The target is ribosomal protein S18-alanine N-acetyltransferase from Kallipyga, or possibly one domain of it.

Target sequence: MITGDRAIPGPILVQTRIRPMVREDLDRVLAIERQSFPYPWNRAFFEEELVENGRTTCLVSVYQGKVVGYYTAWHVAGESSLNKIGVDPDFRGQGIGSRLVEDFLASSFGRGSEDCFLEVAVNNVPALSLYEKFGFEKVGIRRNYYAQTGLDAYVMRKKRKEEA

Starting binder: MKKIDYLALLNSLITEEQYEKLYKEAKKIVEEGKKKGKSFKEIKEEVRHDEGVIEFLSELFKDPQLRQRGRRILLEIVEELL

Every structure and outcome here is a computed view of the interface, not a laboratory result.

## Step 1: H49F + S58N

The binder's H49, in helix 3, packed against the target's V155, while S58, in helix 4, had no lasting contact. Swapping in H49F + S58N left a much stronger predicted binder, which became the baseline.

F49 kept V155 and also reached F117 and V139, a hydrophobic patch on the target's strands that plausibly suits phenylalanine better than polar histidine. N58 found no regular partner. That points toward H49F, though neither change was tried alone.

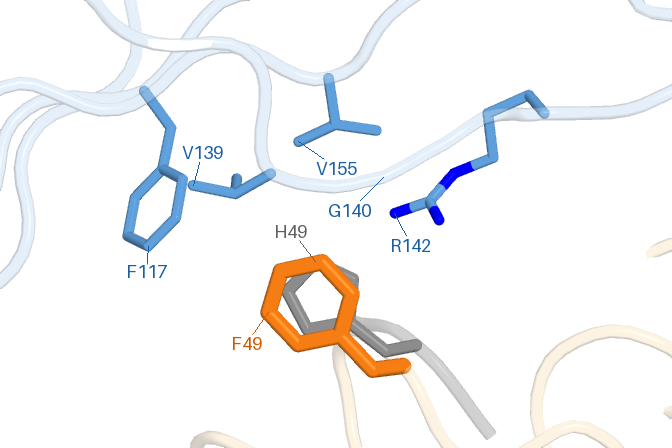
H49F beside the target's F117, V139 and V155, with the old side chain in gray, the new one in orange and target residues in blue. Here and below, any dashes link polar atoms that lie close in one sampled model; the text counts only contacts that most of the models share.

## Step 2: R67M

R67, in binder helix 5, only grazed the target's loop residues N144 and Y145. Once R67M was in the sequence, predicted affinity was lower, and the change was dropped.

Methionine made no consistent contact, and new interactions elsewhere did not compensate. This loop may prefer a side chain that can donate hydrogen bonds, although arginine's faint contact is thin evidence.

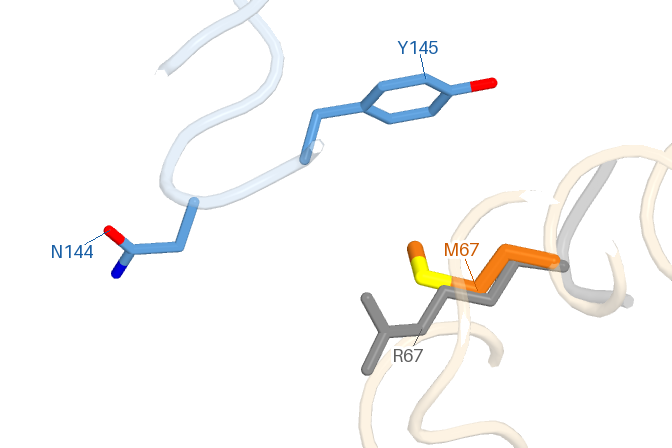
R67M near the target's N144 and Y145.

## Step 3: K44H

The binder's K44, in helix 3, hydrogen-bonded to the backbone of the target's A77, packed against A77 and E79, and formed a salt bridge with E114. The model suggested that K44H likely diminished binding, so lysine stayed.

H44 retained only the packing on A77, and two salt bridges elsewhere disappeared. Shorter and mostly uncharged, histidine probably could not match lysine's reach into these acidic surroundings.

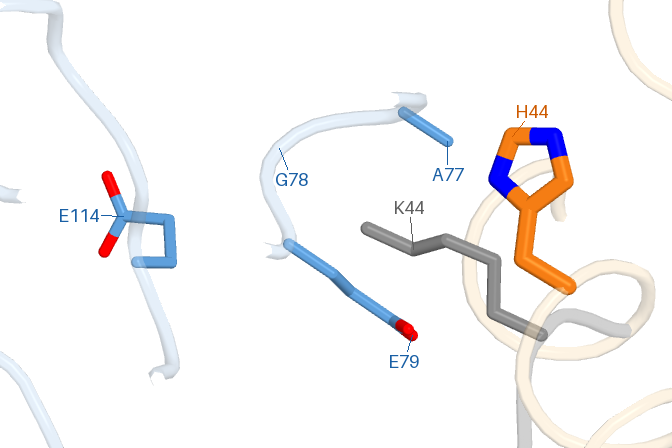
K44H with the target's A77, E79 and E114.

## Step 4: R48F

R48, also in binder helix 3, had several target partners: a salt bridge with E79, a hydrogen bond with S81 and packing on F117. Its backbone bonded to R142, whose like charge lay nearby. Following R48F, the target was predicted to be bound far less well than by the baseline.

F48 preserved the F117 packing and the backbone bond but lost both polar side-chain contacts. Those apparently mattered more than any relief from repulsion by R142, and arginine was kept.

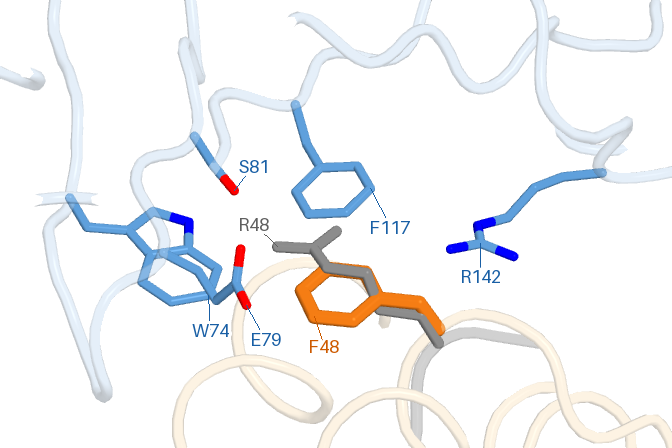
R48F among the target's E79, S81, F117 and R142.

## Step 5: L10I

L10, in binder helix 1, just brushed the target's E48. For the L10I variant, computed affinity held roughly steady, and the baseline stood.

Isoleucine had no persistent contact. Exchanging similar hydrophobic side chains at the fringe of the interface presumably left little to gain or lose.

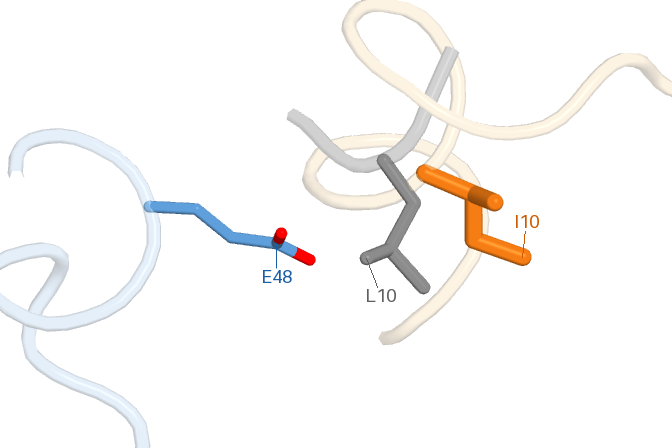
L10I near the target's E48.

## Step 6: L13F

The binder's loop residue L13 rested on A44, F45 and E48 in a target helix. Swapping in L13F gave about an equally good predicted binder, and it was not adopted.

F13 still covered A44 and F45 but no longer E48. Either hydrophobic side chain seems to serve this surface, with no evident reward for extra bulk.

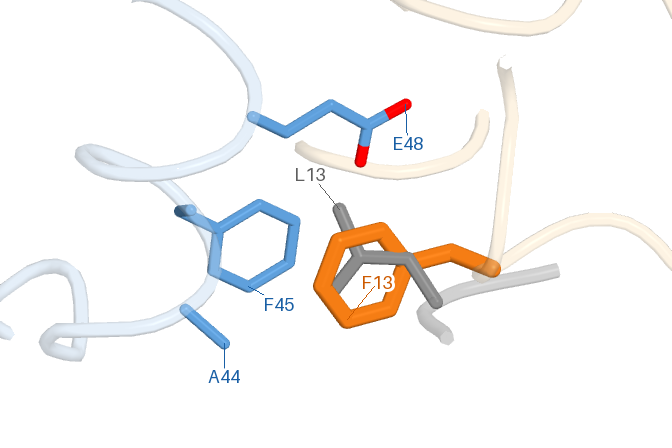
L13F against the target's A44, F45 and E48.

## Step 7: R48Y

This change returned to the binder's R48, the partner of the target's E79, S81, F117 and R142. With R48Y in the sequence, modelled affinity was much lower, so arginine remained.

Like phenylalanine, tyrosine kept only the F117 packing and the backbone bond to R142. Its hydroxyl did not recover the bond to S81, and a neutral ring cannot form a salt bridge. The site appears to need arginine's charged, hydrogen-bonding tip.

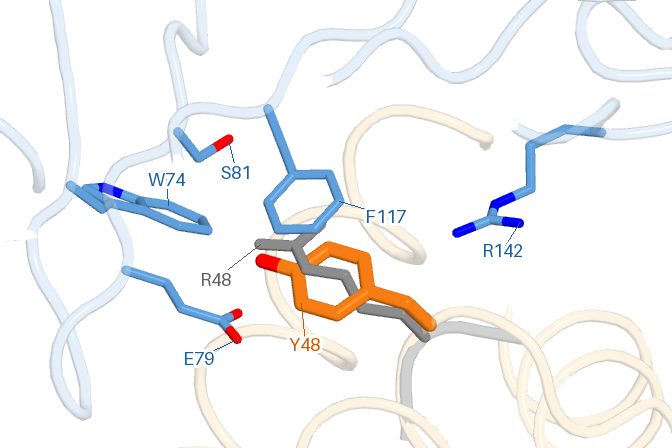
R48Y among the target's E79, S81, F117 and R142.

## Step 8: D63E

D63, in the binder loop before helix 5, made glancing contact with the target's F45. According to the model, D63E likely enhanced binding, and it joined H49F + S58N in the baseline.

E63 itself had no stable target contact, but the binder's Q68 gained a hydrogen bond to the target's E119. The longer side chain may have altered how helix 5 settled, although the contacts do not establish a cause.

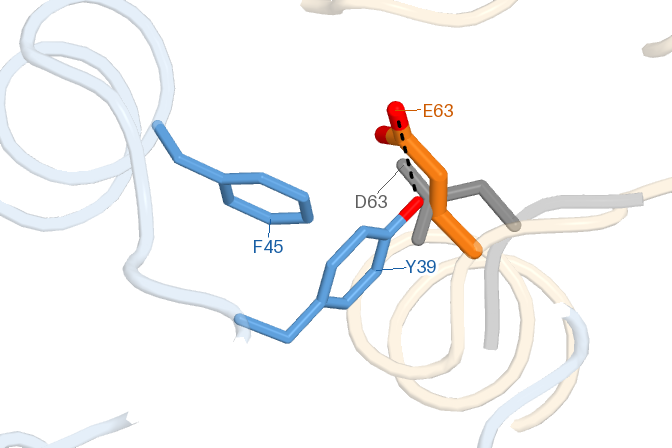
D63E near the target's Y39 and F45.

## Step 9: K62Q

The neighboring binder residue, K62, lightly touched the target's A147. Following K62Q, the target was expected to be bound about as well as by the baseline, which stayed in place.

Q62 had no dependable contact, while the binder's E76 gained a salt bridge with the target's R55. The charge at position 62 seems to contribute little.

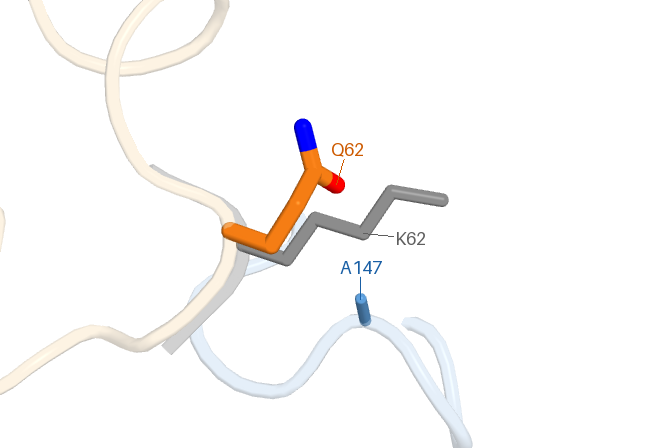
K62Q near the target's A147.

## Step 10: I54D + R67K

The binder's I54, in helix 4, skimmed the target's R142, and in this baseline R67 hydrogen-bonded to the backbone of the target's Y145. For the I54D + R67K variant, predicted affinity was essentially level, and neither change was kept.

D54 formed a salt bridge with R142, while K67 bonded to the backbones of N144 and Y145 and packed on Y145. Other contacts came and went, with losses including the binder's F49 against V155 and Q68 with E119. These effects may have cancelled. Lysine's bonds fit the idea that this loop welcomes a donor.

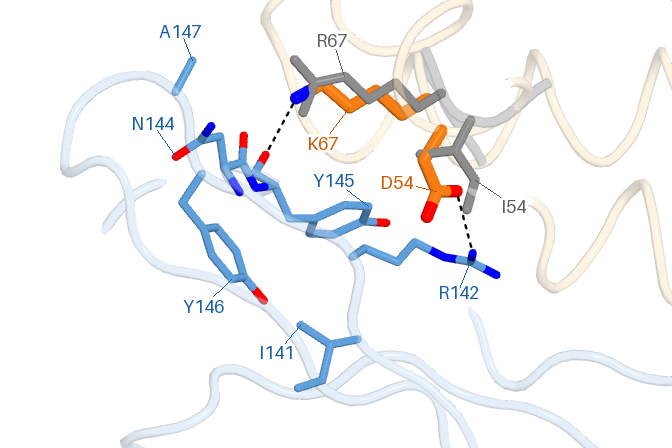
I54D + R67K beside the target's R142, N144 and Y145.

## Step 11: Q68F + R71W

In binder helix 5, Q68 packed on the target's W74 and hydrogen-bonded to E119 and the backbone of N83. R71 formed a salt bridge with E119, close to the like-charged R142. Swapping in Q68F + R71W produced a far weaker predicted binder, and the pair was discarded.

F68 lay against W74, N83 and E119, while W71 only grazed S81. Depriving the acidic E119 of both polar partners was probably costly, but the loss cannot be assigned to either change alone.

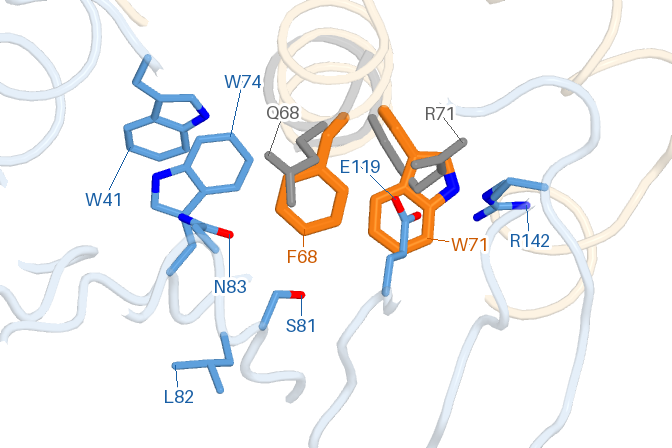
Q68F + R71W with the target's W74, S81, N83, E119 and R142.

## Step 12: F40L + K62Q

F40, in binder helix 3, leaned on the target's A77, and K62 was marginally in touch with A147. Once F40L + K62Q was in the sequence, computed affinity was about unchanged, so the baseline held.

L40 lost the A77 contact, and Q62 remained at the edge of A147. Since K62Q alone had also made little difference, the F40 packing looks dispensable.

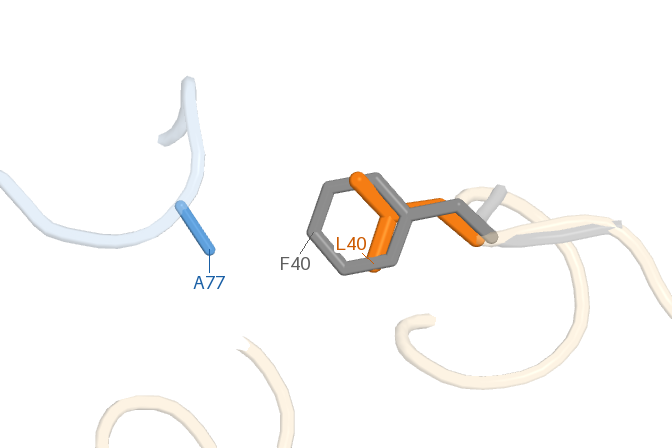
F40L near the target's A77.

## Step 13: P64W

P64, at the start of binder helix 5, sat against the target's Y145. The model indicated that P64W likely had little effect on binding, and proline was retained.

Tryptophan spread across the target's W41, Y145 and Y146, while the binder's Q68 lost its bond to E119. The broader aromatic contact may have been offset by that loss, or by giving up a proline well suited to starting a helix.

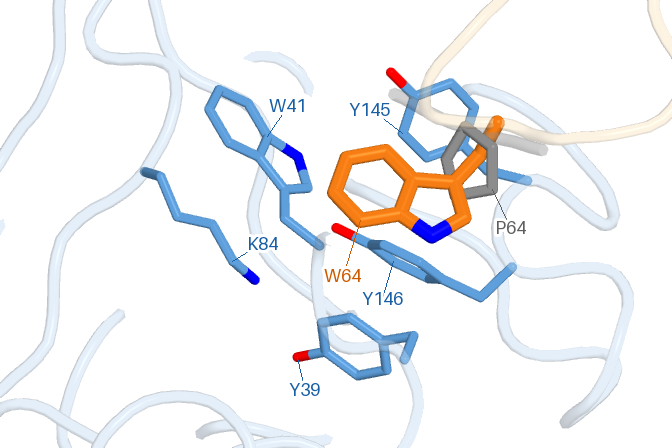
P64W among the target's W41, Y145 and Y146.

## Step 14: L75E

Farther along binder helix 5, L75 packed against the target's V76. Following L75E, predicted binding was much worse than the baseline's, and leucine stayed.

Glutamate gave up that packing and put a negative charge near the target's E79. The binder's F40 and K44 also lost their hold on A77. Repulsion and lost hydrophobic contact together probably unsettled this region, despite new hydrogen bonds elsewhere.

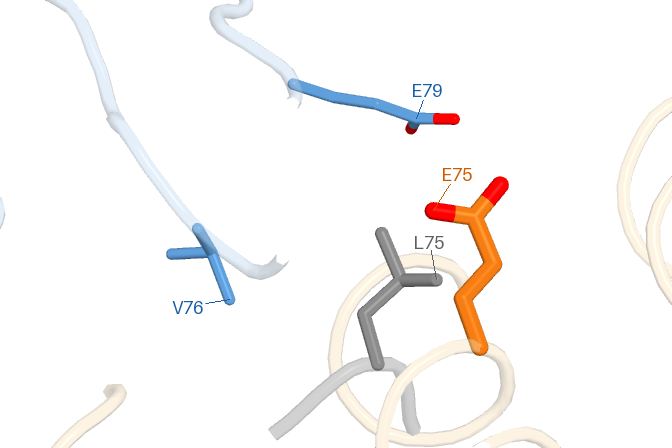
L75E beside the target's V76 and E79.

## Step 15: E45S + R48A

The binder's E45, in helix 3, formed a salt bridge with the target's R157, while R48 engaged E79, S81, F117 and R142. For the E45S + R48A variant, modelled affinity declined sharply, and both changes were rejected.

S45 had no regular contact, and A48 kept only the backbone bond to R142. The earlier replacements of R48 suggest that its loss could explain much of this, leaving the cost of E45S unknown.

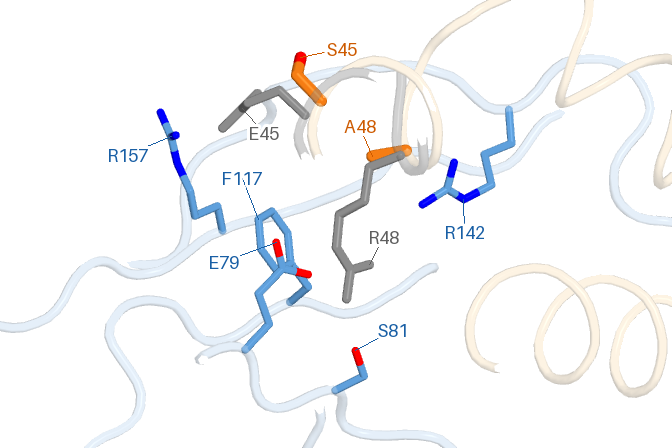
E45S + R48A with the target's E79, S81, F117, R142 and R157.

## What the target wants

The best design carried H49F + S58N + D63E. It was predicted to bind far better than the start, with a confidently modelled interface.

Final binder: MKKIDYLALLNSLITEEQYEKLYKEAKKIVEEGKKKGKSFKEIKEEVRFDEGVIEFLNELFKEPQLRQRGRRILLEIVEELL

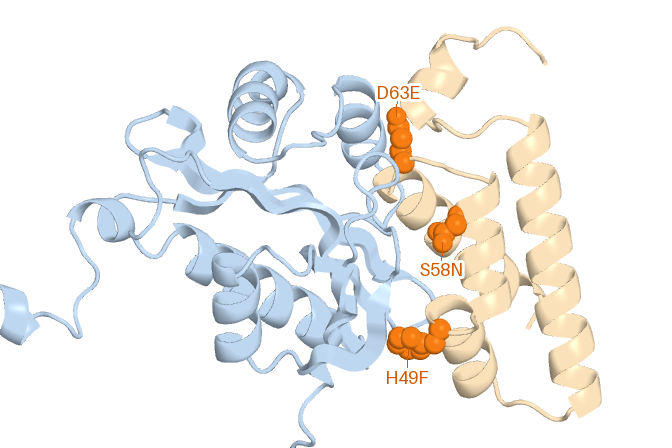
The final complex, with the target in pale blue, the binder in pale orange and side chains that differ from the start as orange spheres.

The predictions favor an interface carried by binder helices 3 and 5. On helix 3, they favor arginine at 48 for the target's E79 and S81, lysine at 44 for the acidic area around A77, and probably phenylalanine at 49 for F117, V139 and V155. The binder's E45 pairs with R157, though its value was never isolated.

On helix 5, they favor a hydrophobic residue at 75 against the target's V76, a hydrogen-bond donor at 67 for the Y145 loop, and the polar pair Q68 and R71 facing E119. Just before that helix, glutamate is preferred to aspartate at 63, for unclear reasons.

Binder positions 10, 13, 40, 62 and 64 tolerated the changes tried, and extra contacts alone did not ensure better predicted binding. The main things to avoid are aromatic rings in place of the polar contacts at 48 or at 68 and 71 together, and a negative charge at 75 beside the target's E79.